# Side-chain substitutions in a minibinder against an actinomycete methyltransferase

A protein surface that mixes exposed hydrophobic groups with charges of both signs poses a double problem: a binder must cover the former while leaving the latter paired or solvated. The site considered here, on the demethylmenaquinone methyltransferase/2-methoxy-6-polyprenyl-1,4-benzoquinol methylase of Actinomycetes, was of this kind.

Target sequence: MAPDKFLGQTKYTMSARVYDAISAEWPVYRAGRIAAVEMLRIQPGMKVLDIGCGTGLNLPLVTRKIGPHGVYVGLDRSPEMLEQAQRKASRQELSNVSLLEADAMEVTSDELTHAIDGAAFDAVIATYALSLMREPRAGFEVAVAASRSGARIAVADMQLPNGLARVFAPLARLACYLGGADITARPWTLVEERCVDVEAASLRGGHIQVRAGRVD

Starting minibinder, 90 residues: MTLKELEEKLEELEEELDKNADKIADNDPEYIKYQKQIDELHKIIDDGDKEIKERLVELREKIIDIDDEKVAPKVKEFQEVIDEIKKKLQ

All structures, and all judgments of stronger, weaker or equal binding, came from computation rather than measurement.

The starting binder engaged the target with all three helices. Helix 1 reached target Trp26, Arg64 and Lys88, helix 2 lay by Glu38 and Arg41, and helix 3 ran across the target from Met39 to Tyr12. Each variant was built on, and compared with, the best design up to that point, termed the baseline. Substitutions always refer to the binder.

(1) The substitution p.His42Tyr replaced a helix 2 histidine that lay against target Glu38 and Arg41 and formed hydrogen bonds with Glu38 and, through its own backbone, Gln43. The calculation strongly disfavored it. The variant could not be placed reliably on the target. The longer phenol ring may have been unable to reproduce the hydrogen-bonding geometry of the imidazole.

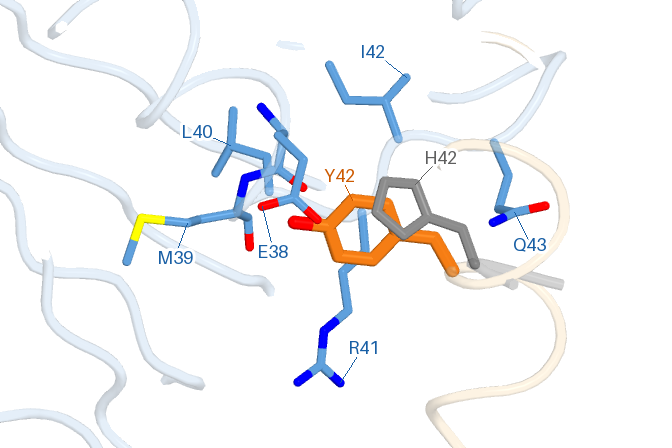
The p.His42Tyr variant overlaid on the baseline pose near target Glu38, Arg41 and Gln43, with the old side chain gray, the new one orange and target residues blue. Dashes in these pictures mark polar contacts in a single prediction; some don't hold up in repeat predictions, and the text doesn't count them.

(2) In helix 1, p.Glu7Arg reversed the charge of a residue that had no persistent target contact. A large predicted loss followed, and no dependable binding mode emerged. The contacts did not explain this, although added positive charge might have been unwelcome on a helix facing several basic target residues.

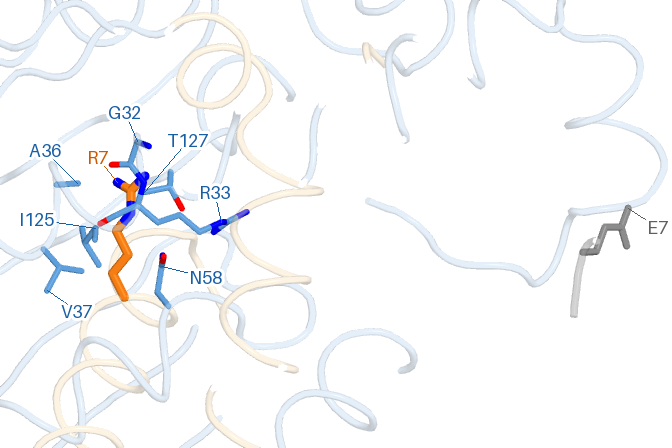
The p.Glu7Arg variant superposed on the baseline pose, with target Arg33, Ala36, Val37 and Asn58.

(3) The pair p.Glu15Asp + p.Gln79Arg altered helices 1 and 3 at positions that did not consistently touch the target. Predicted binding was improved, and this variant became the baseline. The binder shifted its pose, yet neither new side chain found a steady partner. The gain therefore had no evident contact explanation and could not be assigned to either substitution.

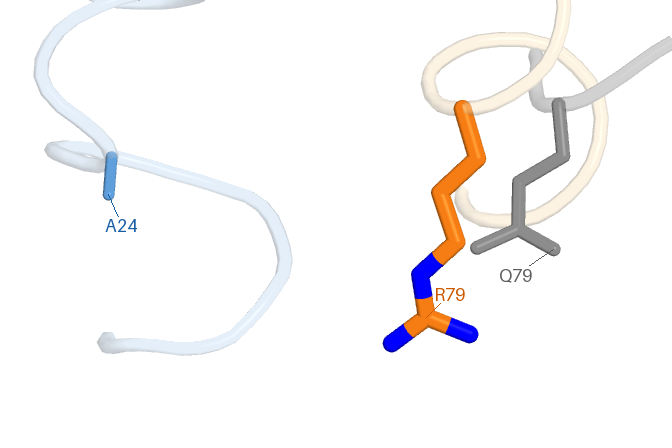
The p.Gln79Arg substitution beside target Ala24.

(4) With p.Arg60Tyr, helix 3 exchanged an arginine that rested on target Ala35, Glu38 and Met39 and formed a salt bridge with Glu38. By the model, the variant was far less likely to bind. Its position on the target was uncertain. The ion pair may have helped to hold this particular baseline in place, which need not imply a general requirement for arginine.

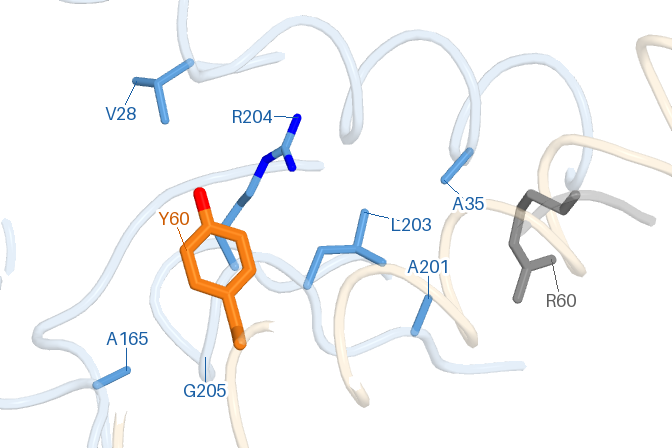
The p.Arg60Tyr variant laid onto the baseline pose, with target Ala35, Ala201 and Leu203.

(5) The substitution p.Ala21Gln lengthened a helix 1 residue that only grazed target Arg30. The variant was predicted to bind much worse. Gln21 merely brushed target Glu25 and Arg30, while binder His42 regained its backbone hydrogen bond to target Gln43. A longer polar side chain was probably hard to accommodate here and offered little in return.

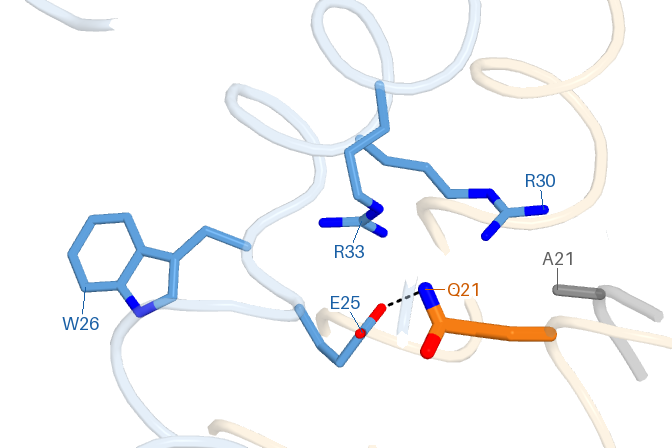
The p.Ala21Gln substitution among target Glu25, Trp26, Arg30 and Arg33.

(6) The same alanine, in marginal contact with target Arg30, was replaced in p.Ala21Asp. Predicted binding was sharply reduced, even though Asp21 formed a salt bridge with Arg30 and binder Lys86 met target Ala16. Together with the glutamine result, this suggested that the position suited a small nonpolar residue, perhaps because desolvating a polar group cost more than its contacts repaid.

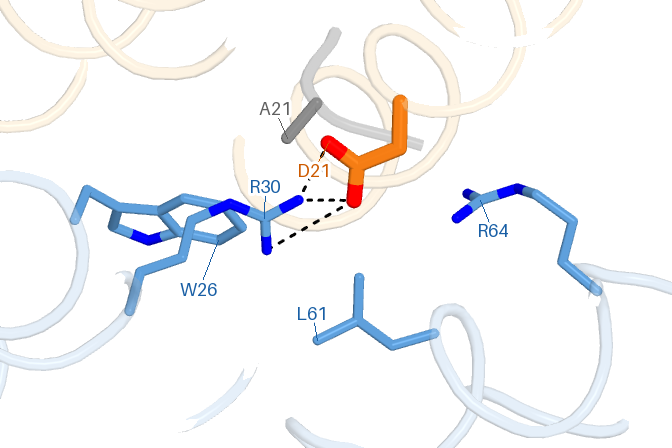
The p.Ala21Asp substitution with target Trp26, Arg30, Leu61 and Arg64.

(7) In helix 3, p.Val71Leu extended a valine that made no lasting contact with the target. The calculation favored the change, and it was carried forward. Leu71 packed against target Trp26, presumably because the additional carbon brought it within reach of the indole ring. Elsewhere, binder Asp15 met target Arg91, and binder Lys53 and Arg79 formed hydrogen bonds to the backbone of target Val198 and Trp26, respectively.

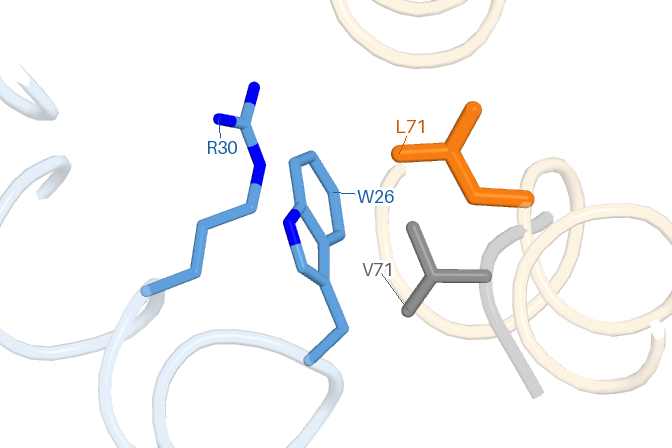
The p.Val71Leu substitution beside target Trp26 and Arg30.

(8) The combination p.Glu7Asp + p.Leu10Asp changed two helix 1 residues that by now lay against target Tyr19, with Glu7 also hydrogen-bonded to it. Predicted binding was essentially unchanged, and the baseline was kept. In a shifted pose, Asp7 touched target Arg17 and Asp10 had no regular partner. Binder Glu11 lost its salt bridges to target Arg87 and Arg91, but new contacts from binder Asp18 to target Leu57, and from binder Asp22 to target Pro60 and Gln92, may have compensated.

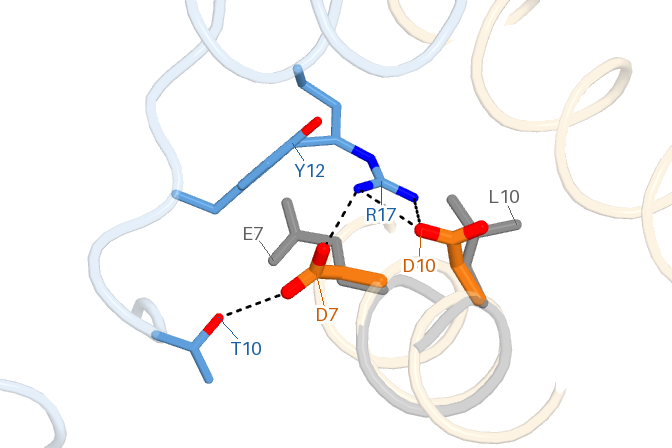
The p.Glu7Asp + p.Leu10Asp substitutions near target Thr10, Tyr12 and Arg17, with the baseline binder overlaid on the new pose.

(9) In p.Glu14Ile + p.Arg60Phe, two charged residues became hydrophobic. Glu14 in helix 1 had paired with target Lys88 and Arg91, whereas Arg60 had rested on target Glu38 and Met39 and now paired with Glu199. The result was a large predicted loss, without a trustworthy pose. Removing salt bridges from two helices at once was a plausible cause, but the separate effects were unresolved.

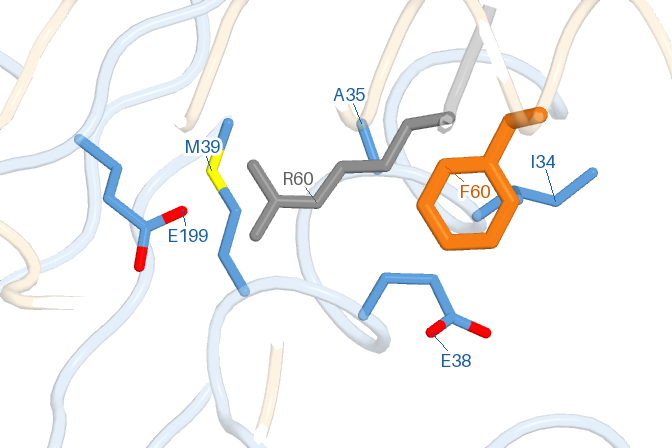
The p.Arg60Phe substitution, overlaid on the baseline pose, with target Ile34, Glu38, Met39 and Glu199.

(10) The loop between helices 2 and 3 received p.Asp46Arg, at an aspartate with no stable target partner. This produced a predicted gain and a new baseline. Arg46 made only glancing contact with target Asp197, and binder Asp39 came close to the like-charged target Glu38. Direct contacts thus explained little, although reversing a negative charge near Asp197 may have eased longer-range repulsion.

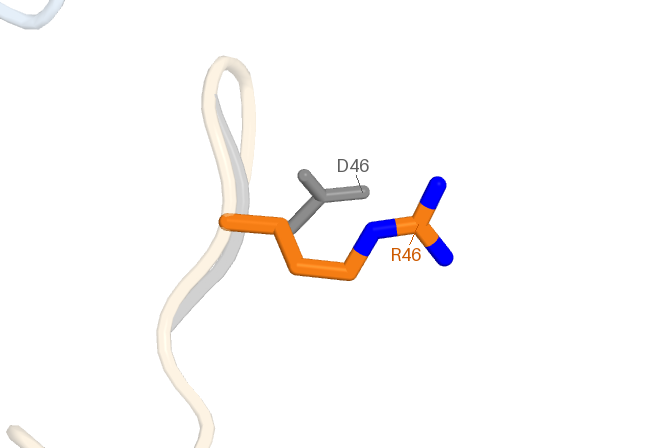
The p.Asp46Arg substitution, with no target residue near enough to be drawn.

(11) The substitution p.Arg60Tyr recurred on this baseline, where the arginine contacted target Glu38 and Met39 and formed a salt bridge with Glu199. This time the calculation found little difference, and arginine was retained. Tyr60 preserved the packing without the ion pair. Binder Val57 and Glu61 reached target Ala201 and Leu203, respectively, while binder Asp67 lost its packing against target Arg30 and Ile34. The contrast with variant 4 suggested that tolerance here depended on the surrounding sequence and pose.

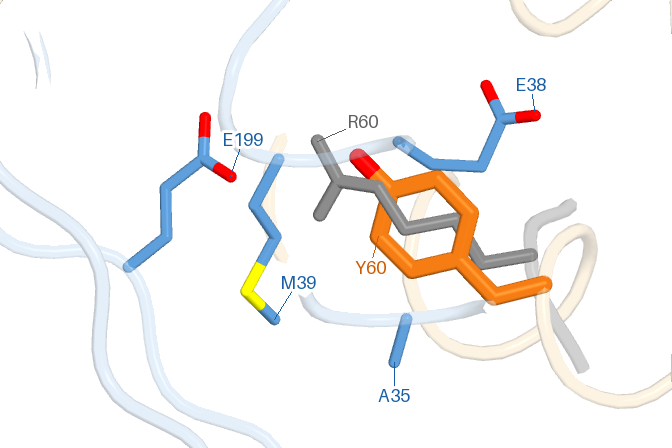
The p.Arg60Tyr substitution with target Ala35, Glu38, Met39 and Glu199.

(12) A hydroxyl was added by p.Phe78Tyr to a helix 3 ring that lay on target Ile22 and Trp26. The variant was predicted to bind about equally well and was not adopted. Tyr78 kept only the Trp26 contact, and binder Glu7 and Leu10 left target Tyr19. Gains elsewhere may have offset this, including a backbone hydrogen bond from binder Gly48 to target Asp197 and packing of binder Arg79 against target Pro27.

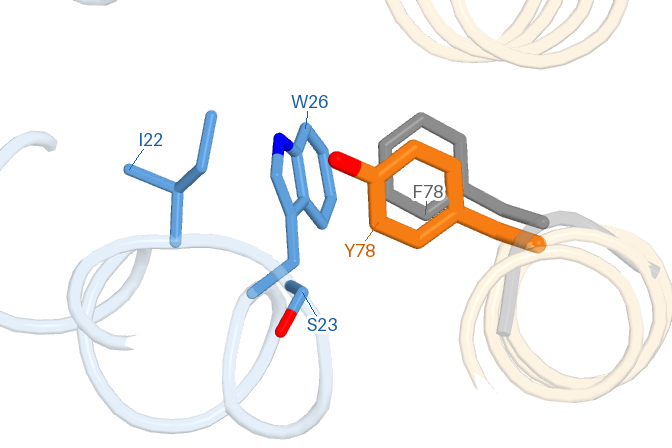
The p.Phe78Tyr substitution beside target Ile22, Ser23 and Trp26.

(13) Near the end of helix 3, p.Lys86Ile replaced a lysine that formed a salt bridge with target Asp20. The change was heavily disfavored by the calculation, and no reliable complex was obtained. Isoleucine could not pair with the carboxylate, so the lysine had probably helped to secure this end of the helix.

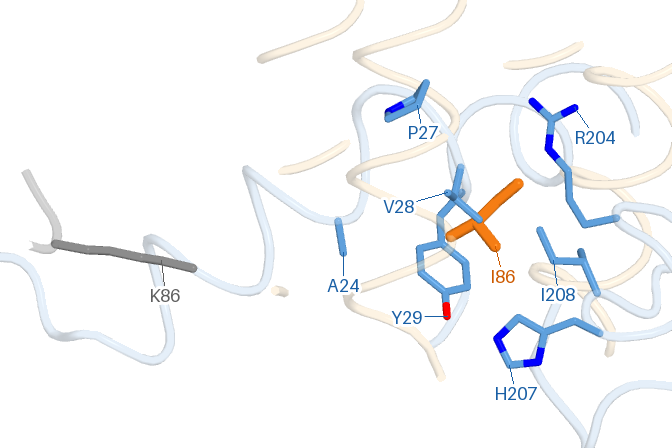
The p.Lys86Ile variant superposed on the baseline pose, with target Ala24, Pro27, Tyr29 and Arg204.

(14) The pair p.Ile38His + p.Phe78Trp altered a helix 2 residue that skimmed target Glu38 and the ring that covered target Ile22 and Trp26. Neither a gain nor a loss was predicted, so the baseline stood. His38 settled against Glu38, and Trp78 added target Ser23 to the existing contacts. Binder Glu7 and His42 gained hydrogen bonds, but binder Glu14 lost its bridge to target Arg91 and binder Ile63 left target Ile34 and Glu38. These changes apparently balanced.

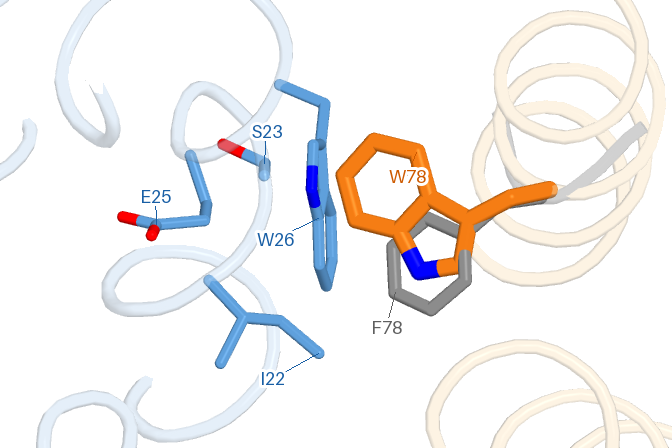
The p.Phe78Trp substitution with target Ile22, Ser23, Glu25 and Trp26.

(15) In p.Asp67Ser, the residue replaced was a helix 3 aspartate that touched target Arg30 and Ile34 and formed an ion pair with the arginine. By the model, binding was about as likely as before, and aspartate was kept. Ser67 formed a hydrogen bond with Arg30, while binder Ile63 lost contact with Ile34. A neutral polar partner thus appeared sufficient for this arginine.

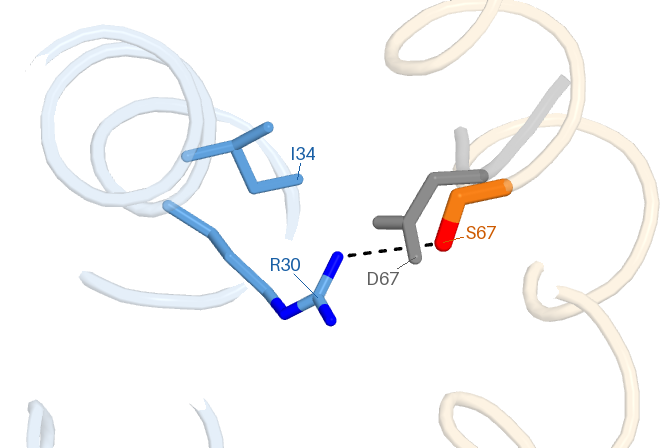
The p.Asp67Ser substitution beside target Arg30 and Ile34.

(16) The substitution p.Glu7Ile exchanged the glutamate that lay against target Tyr19 and was hydrogen-bonded to it. Predicted binding stayed about level, leaving the baseline in place. Ile7 only lightly touched target Tyr12 and Tyr19, and binder Asp39 was no longer close to target Glu38. The hydrogen bond seemed dispensable, so the loss in variant 2 more probably reflected the arginine or the earlier background.

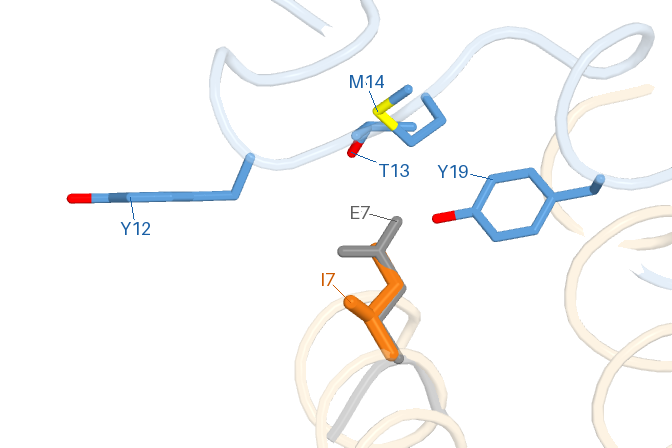
The p.Glu7Ile substitution among target Tyr12, Thr13, Met14 and Tyr19.

The best design overall was variant 10, which carried p.Glu15Asp + p.Asp46Arg + p.Val71Leu + p.Gln79Arg. It was predicted to bind far better than the starting design, with a confidently modelled interface.

Final sequence: MTLKELEEKLEELEDELDKNADKIADNDPEYIKYQKQIDELHKIIRDGDKEIKERLVELREKIIDIDDEKLAPKVKEFREVIDEIKKKLQ

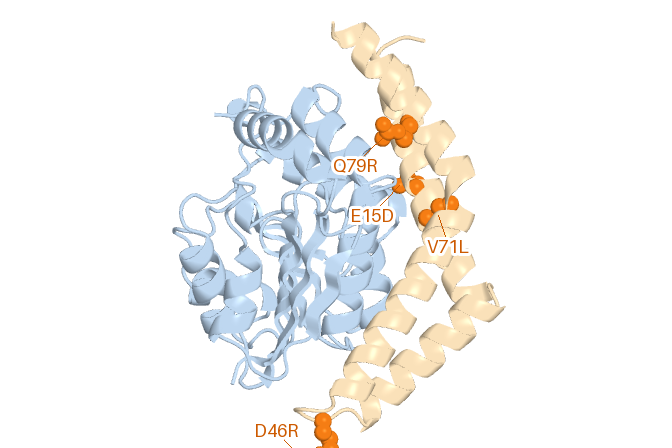
The whole final complex, with the target pale blue, the binder pale orange and side chains that differ from the start as orange spheres.

Taken together, the predictions favored a hydrophobic center with complementary charges around it. Binder Leu17, Leu71, Val75 and Phe78 gathered on target Trp26, and binder Ile63 and Ile64 covered target Ile34. Leucine was preferred to valine at position 71, while position 78 accepted other aromatic rings. Acidic binder residues 11, 14, 15, 18, 22 and 26 faced target Arg64, Arg87, Lys88 and Arg91. Basic residues suited position 86, opposite target Asp20, and position 46, near target Asp197. Binder Arg79 formed hydrogen bonds to the target backbone, although its benefit was never separated from that of Asp15.

The predictions also favored keeping alanine at binder position 21, histidine at 42 and a hydrogen-bonding partner for target Arg30 at 67. Arginine was the safest choice at 60, where an aromatic ring was tolerated in only one background. They argued against larger polar residues at 21, tyrosine at 42, arginine at 7, and hydrophobic replacement of Lys86 or of Glu14 and Arg60 together.